Variants of a minibinder against thiamine-phosphate synthase

The target, thiamine-phosphate synthase from Anoxybacillus flavithermus: MMKQKLSLYFVMGSIDCTKDPLAVLDEAIKGGITMFQFREKGKGALTGIEKYRLAEKLLERCRMYNIPFIVNDDVDLALALQADGVHVGQEDEVAERVRDRIGDKYLGVSVHNLNEVKKALAACADYVGLGPIFPTVSKEDAKQACGLTMIEHIRAHEKRVPLVAIGGITEQTAKQVIEAGADGIAVISAICRAEHIYEQTKRLYEMVMRAKQKGDR

The starting binder, 65 residues long: SNNSRESRVEADRLLPRIQALIDQAAADGDDERNRDLMRLYYLAKEDVKNGQARKAVEALRKALQ

Folding the sequences together gives this model.
């Protein structure tokens, strides 16, 4: 089920890491991530063959452990690698055209409010990514933080939409995010910059799963 | 130049022919050739987007020979 796949959604590109991205991903997988997004954008990001080769290696690791591999923005790359899906924002290729290009692959859409959730659903998105929830510097293009109340607002109107929350989420805030109605959390630096990636990822995973069990009705 | 109008038009003409080779490799069960062609296709499209249409044309033509 999509909601279960969203539980701990790791987002990473080469510029997010101080260590080897492949080693980071290996530790994150062992720690319990449930989905991975390759997000290679921003100053210093790889392009061309270098971007392709990194994506290919990360995909191989995800497939070894049955982790869905999602490509951010770059639909052509997703198709070339036969990725499991794509994630797009409001500034990227229109979601309806992306759905047509990728067929039945997973489609995730970044949203910031209820109206954008409804548009994403009309485009047959499989999930939405809501954020940033808290202030963050992990994404240079991050919008104003919307807080926990936006999660609650969206969930009150769209009870079944698979929703992952992103932006500024840490071990200290993950429980509240899930209790507000998110099906999971997406993180970049909380895993990429952790001193002990495996242990930090495991703590995040256990916290999310515990919070989801208490909210289960 | 690296991104002349002629090069961009030629790349647009050649890309469908590479797609046909991709489809043929899939039908033949030639997974290695299929992956190599898909990579070529992606990189050629990237080169066109990045103002390197001549480079794209050269790569596409080589693959069609």
């Amino acid at each position: 089920m999509m909601k279960q796949k969203l539980s701990l959604y790791f987002v990473m590109g080469s510029i997010d890491c101080t260590k080897d991205p492949l080693a980071v991903l290996d530790e994150a997988i062992k720690g319990g991530i449930t989905m991975f997004q390759f997000r290679e954008k921003g100053k210093g990001a790889l392009t061309g063959i270098e971007k392709y080769r990194l994506a290919e290696k990360l995909l191989e690791r995800c497939r070894m452990y049955n982790i869905p591999f999602i490509v951010n923005d770059d639909v052509d790359l997703a198709l070339a690698l036969q990725a499991d899906g794509v994630h797009v924002g409001q500034e990227d290729e229109v979601a309806e055209r992306v759905r047509d290009r990728i067929g039945d692959k997973y489609l995730g859409v970044s949203v910031h409010n209820l109206n954008e959730v409804k548009k994403a659903l009309a485009a047959c998105a499989d999930y939405v990514g809501l954020g940033p929830i808290f202030p963050t510097v992990s994404k240079e293009d991050a919008k104003q933080a919307c807080g926990l109340t936006m999660i609650e607002h969206i969930r009150a109107h769209e009870k079944r939409v698979p929703l992952v929350a992103i932006g500024g989420i840490t071990e200290q805030t993950a429980k509240q995010v899930i209790e507000a109605g998110a099906d999971g959390i997406a993180v970049i630096s909380a895993i990429c910059r952790a001193e002990h990636i495996y242990e930090q990822t495991k703590r995040l995973y256990e916290m999310v799963m515990r919070a989801k069990q208490k909210g289960d009705r | 130049s690296n991104n002349s109008r002629e090069s961009r038009v030629e790349a647009d003409r050649l890309l469908p022919r590479i797609q046909a080779l991709i489809d043929q490799a899939a039908a033949d069960g030639d997974d290695e050739r299929n992956r190599d062609l898909m990579r070529l296709y992606y990189l050629a499209k990237e080169d066109v987007k990045n103002g390197q249409a001549r480079k794209a044309v050269e790569a596409l033509r080589k693959a069609l020979q």

The site on the target combines Gly48, Ile49, Tyr52, Leu77 and Ala80 with two acids, Asp74 and Asp76. The binder meets it with its second helix. All structures and outcomes here are computed predictions, untested by experiment. Each step edits the running best, which is initially the starting binder.

1. Q: With p.Arg39Gly, is binding to the target tightened or loosened? A: Loosened, by the look of the prediction. Binder Arg39 rests against target Tyr52, whereas the glycine variant has no reliable placement. Removing the side chain probably costs both packing and helix stability.

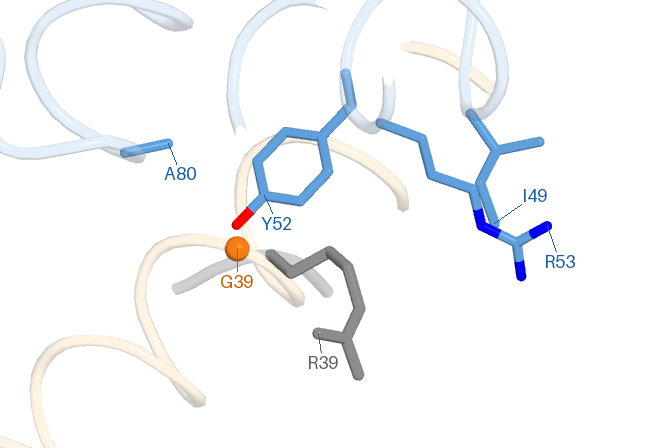
The p.Arg39Gly edit, old side chain gray and new residue orange, with target Ile49, Tyr52, Arg53 and Ala80 in blue. Here and below, any dashes link polar atoms that lie close in one sampled model; the description keeps to bonds found in a majority of the models.

2. Q: Does p.Arg39Met confer improved recognition of the target? A: Yes, predicted recognition improves, making this the running best. Both side chains lie against target Tyr52, so the contacts alone do not explain the gain. An uncharged, flexible chain may better suit a ring whose neighbor is the target's positive Arg53.

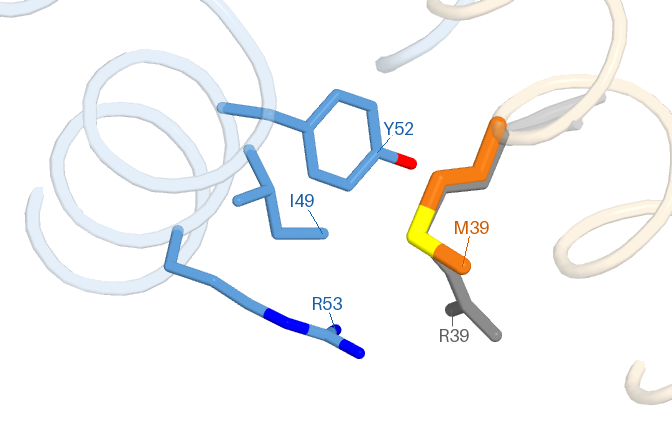
The p.Arg39Met edit beside target Ile49, Tyr52 and Arg53.

3. Q: Does the p.Met39Trp variant retain less affinity than the running best? A: Yes, it is predicted to retain far less. Methionine fits against target Tyr52, but tryptophan leaves the binder's position uncertain. Its rigid double ring is probably too bulky here.

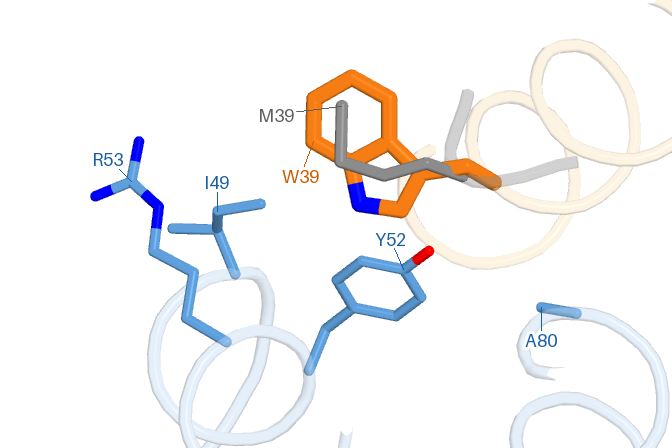
The p.Met39Trp edit with target Ile49, Tyr52, Arg53 and Ala80.

4. Q: Would ordering p.Asp31Ala give me a better binder than I have now? A: No, an equivalent binder is expected. Neither residue at binder position 31 holds a lasting contact with the target. Binder Met39 picks up target Arg53 without evident benefit, and the edit is not kept.

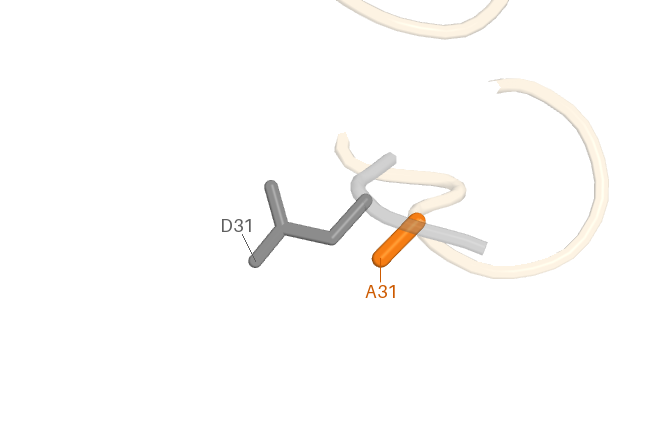
The p.Asp31Ala edit, with no target residue near enough to draw.

5. Q: Is p.Met39Tyr worth synthesizing if my goal is tighter binding? A: No, it is predicted to bind far worse. Methionine's contact with target Tyr52 gives way to a poorly defined complex. As with tryptophan, the likely difficulty is accommodating a large ring.

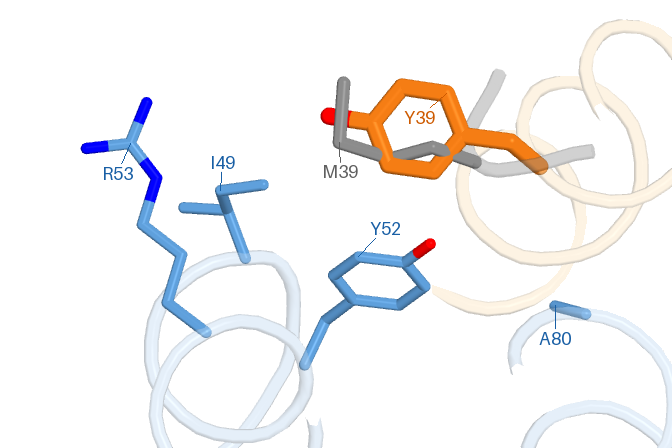
The p.Met39Tyr edit near target Ile49, Tyr52, Arg53 and Ala80.

6. Q: With p.Met39Leu, is binding tightened or loosened? A: Tightened, as modelled, and leucine is carried forward. It still meets target Tyr52, but its neighbors adjust. Binder Met38 gains target Leu79, and binder Tyr41 gains target Asp76. Binder Tyr42 leaves target Tyr52 and Ala80, switching its hydrogen bond from target Asp74 to the backbone of target Gly48. The benefit may come from this reseating.

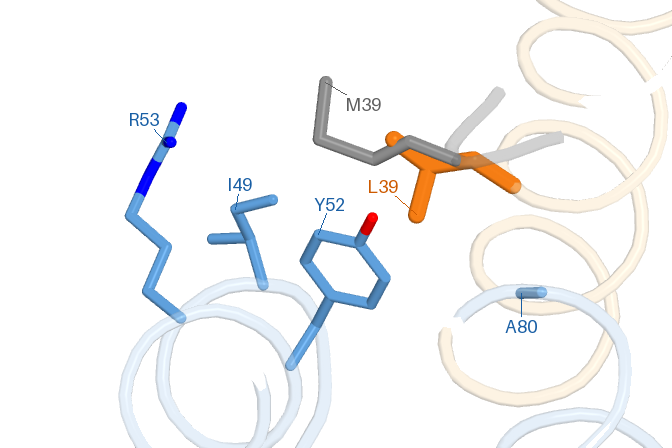
The p.Met39Leu edit among target Ile49, Tyr52, Arg53 and Ala80.

7. Q: Does p.Tyr42Thr + p.Asn50Ser improve recognition of the target? A: No, predicted recognition worsens greatly. Beforehand, binder Tyr42 touches target Gly48, Asp76 and Leu77, and binder Asn50 hydrogen-bonds to target Thr47. Afterwards, no convincing complex forms. The shorter side chains may fall short of those partners, though this step cannot separate their effects.

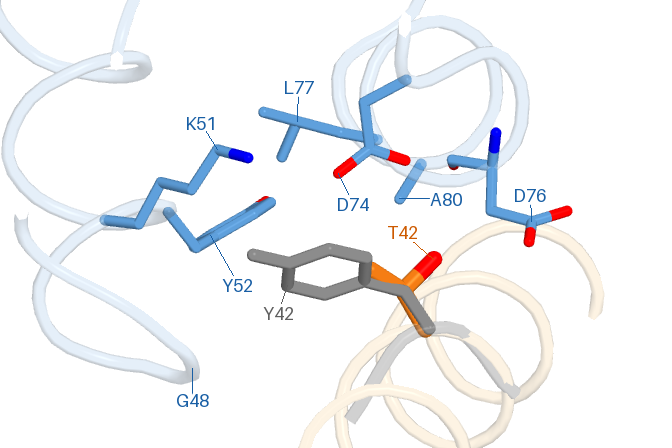
The p.Tyr42Thr edit, laid onto the earlier pose, with target residues including Gly48, Asp76 and Leu77.

8. Q: Does the p.Leu43Pro variant retain less affinity than the running best? A: Yes, its computed affinity is much lower. Binder Leu43 covers target Gly48 and Ile49, while the proline variant cannot be placed with confidence. Proline lacks a backbone amide hydrogen and probably distorts the binding helix.

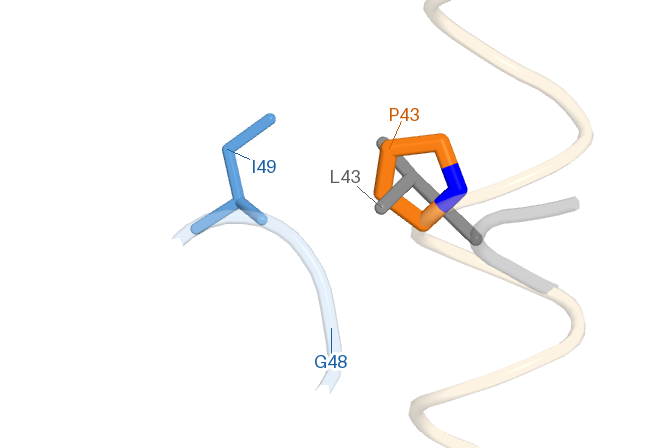
The p.Leu43Pro edit beside target Gly48 and Ile49.

9. Q: Would ordering p.Leu43Val give me a better binder? A: No, a far worse one is predicted. Valine loses leucine's contact with target Gly48 and only grazes target Ile49. Binder Tyr42 shifts from target Gly48 back to Tyr52 and Asp74, binder Tyr41 loses target Asp76, and binder Lys45 nears the like-charged target Arg101. Valine seems too short, and it also favors helices less.

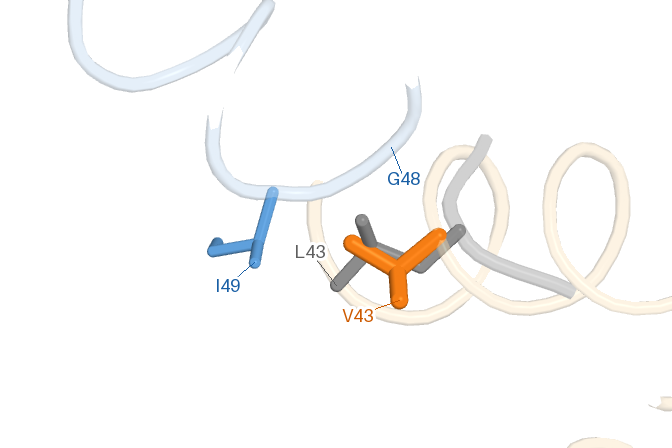
The p.Leu43Val edit with target Gly48 and Ile49.

10. Q: Is p.Tyr42His worth synthesizing for tighter binding? A: No, it is expected to bind much worse. Tyrosine hydrogen-bonds to the target's Gly48 backbone and leans on its Asp76 and Leu77; histidine yields no dependable arrangement. A smaller, more polar ring probably cannot do both jobs.

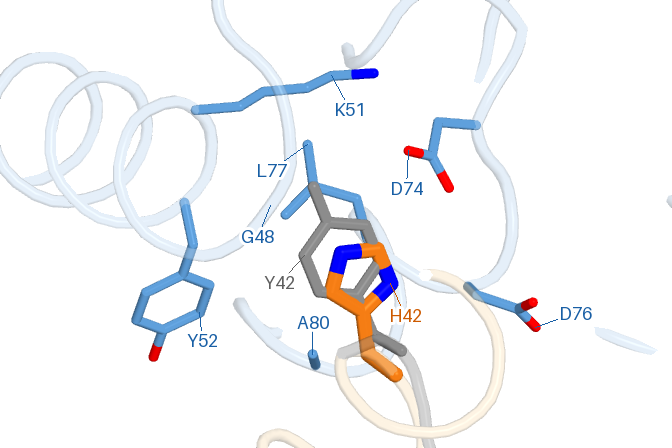
The p.Tyr42His edit amid target residues including Gly48, Tyr52, Asp74, Asp76 and Leu77.

11. Q: With p.Tyr42Ile + p.Glu46Arg, is binding tightened or loosened? A: Greatly loosened, the prediction suggests. Both original binder residues hydrogen-bond to the backbone of target Gly48, and replacing them leaves the docking unresolved. Losing tyrosine could suffice, given step 10, but arginine's share is unknown.

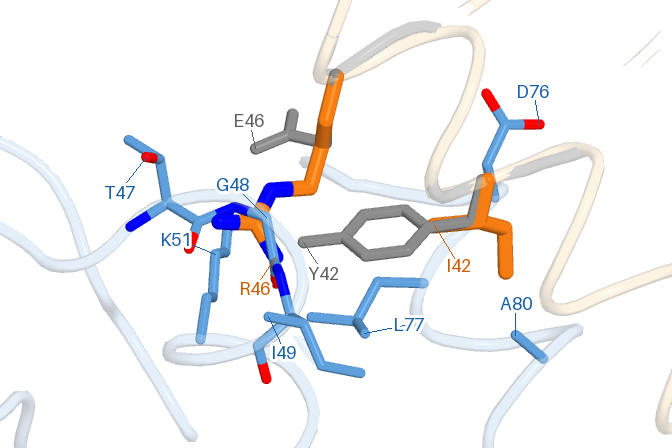
The p.Tyr42Ile + p.Glu46Arg edits, laid onto the earlier pose, with target residues including Thr47, Gly48, Asp76 and Leu77.

12. Q: Does p.Met38Arg + p.Glu46Gln confer improved recognition? A: Yes, modelled recognition improves, and both edits enter the running best. Binder Arg38 trades methionine's contact with target Leu79 for Gln82, stays against target Ala80 and adds a hydrogen bond to its backbone. Binder Gln46 gives up target Gly48 and only brushes Asp74 and Asp76, but removes a negative charge near target Asp74. Binder Tyr41 loses target Asp76, while binder Tyr42 leaves target Gly48 to regain Tyr52, Ala80 and the Asp74 hydrogen bond. New bonding and reduced repulsion may both help; neither edit is tested alone.

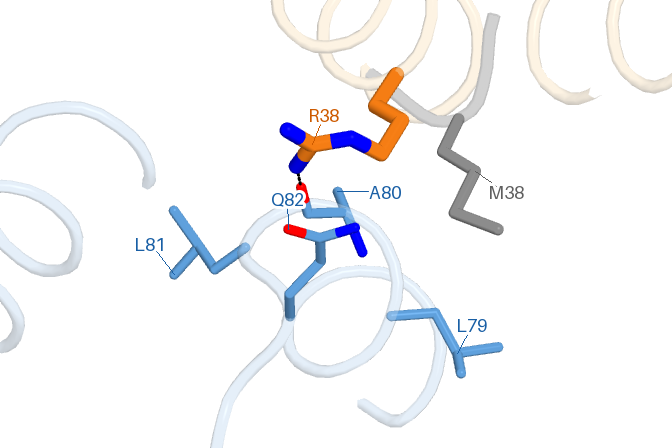
The p.Met38Arg edit beside target Leu79, Ala80, Leu81 and Gln82.

13. Q: Does the p.Arg38His variant retain less affinity than the running best? A: Yes, far less is predicted. Histidine still touches target Ala80 but loses the bond to its backbone and the contact with target Gln82. Binder Tyr42 also slips off target Ala80. Arginine's reach appears to matter.

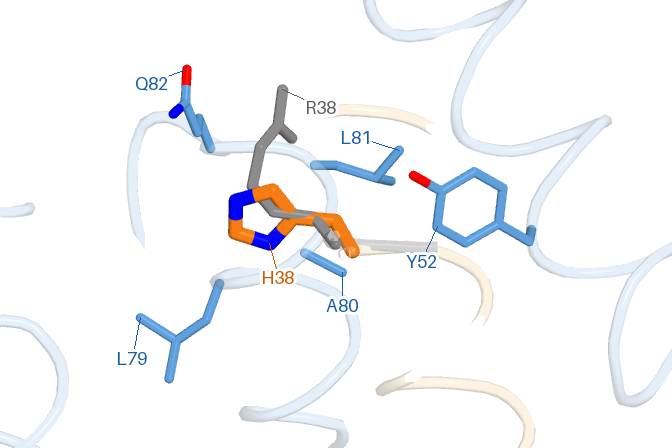
The p.Arg38His edit with target Tyr52, Leu79, Ala80, Leu81 and Gln82.

14. Q: Would ordering p.Tyr42Arg give me a better binder? A: No, a much worse one is expected. Tyrosine nestles among target Tyr52, Asp76, Leu77 and Ala80 and hydrogen-bonds to target Asp74; arginine gives no trustworthy fit. Attraction to the acids apparently cannot replace the ring's packing.

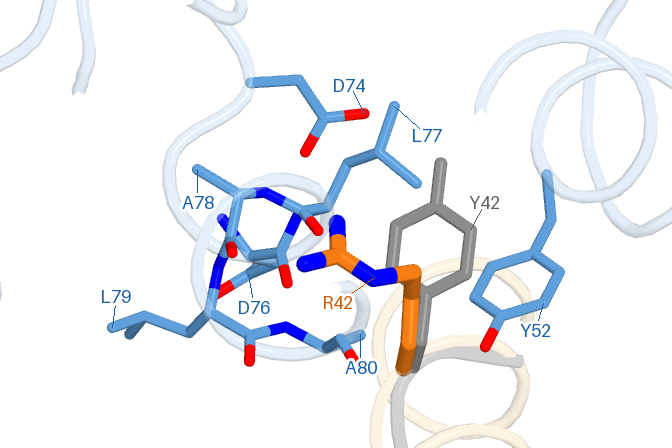
The p.Tyr42Arg edit, laid onto the earlier pose, with target residues including Tyr52, Asp74, Asp76 and Leu77.

15. Q: Is p.Leu39Met worth synthesizing if I want tighter binding? A: Yes, likely worth it: predicted binding improves, and the edit is kept. Methionine preserves leucine's contact with target Tyr52 and adds target Arg53. This reverses step 6, suggesting that the preference depends on binder positions 38 and 46, which have since changed.

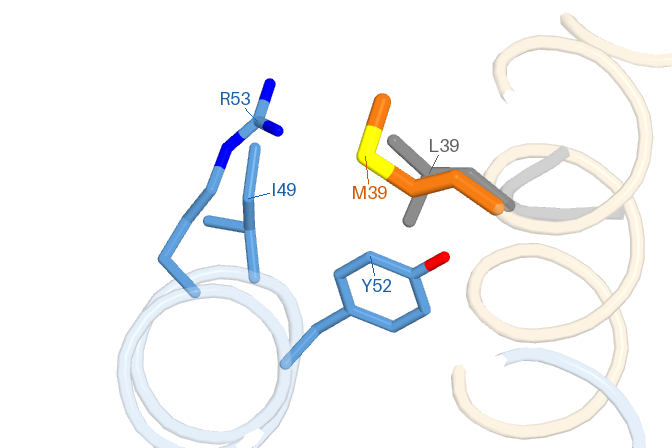
The p.Leu39Met edit near target Ile49, Tyr52 and Arg53.

The overall best design carries p.Met38Arg + p.Arg39Met + p.Glu46Gln, has a confidently modelled interface, and is predicted to bind far better than the start. Its sequence is: SNNSRESRVEADRLLPRIQALIDQAAADGDDERNRDLRMLYYLAKQDVKNGQARKAVEALRKALQ

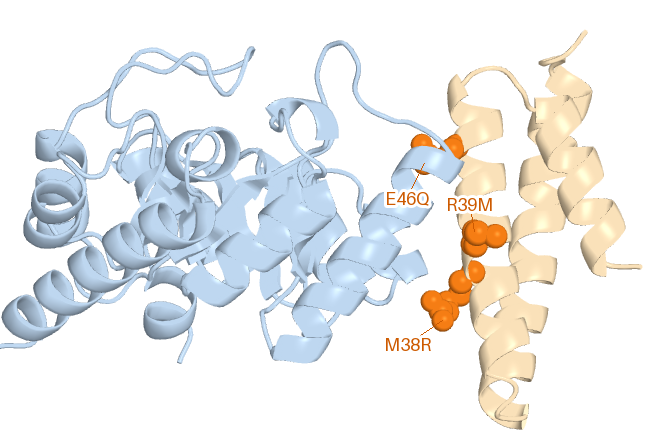
The final complex, target pale blue and binder pale orange, with side chains that differ from the start as orange spheres.

For this target, the predictions favor a helix centered on binder Tyr42, whose ring packs among target Tyr52, Leu77 and Ala80 while its hydroxyl can bond to target Asp74. They favor leucine at binder position 43, over target Gly48 and Ile49, and a nonaromatic hydrophobic chain at 39, against target Tyr52, with methionine or leucine preferred according to context.

Around that core, they favor a long hydrogen-bond donor, binder Arg38, reaching the target's Ala80 backbone, together with neutral glutamine at binder position 46. Binder Lys45 forms a salt bridge with target Asp76, though no step tests its worth. The predictions argue against glycine or large rings at binder position 39, histidine at 38, proline or valine at 43, and replacing the tyrosine at 42.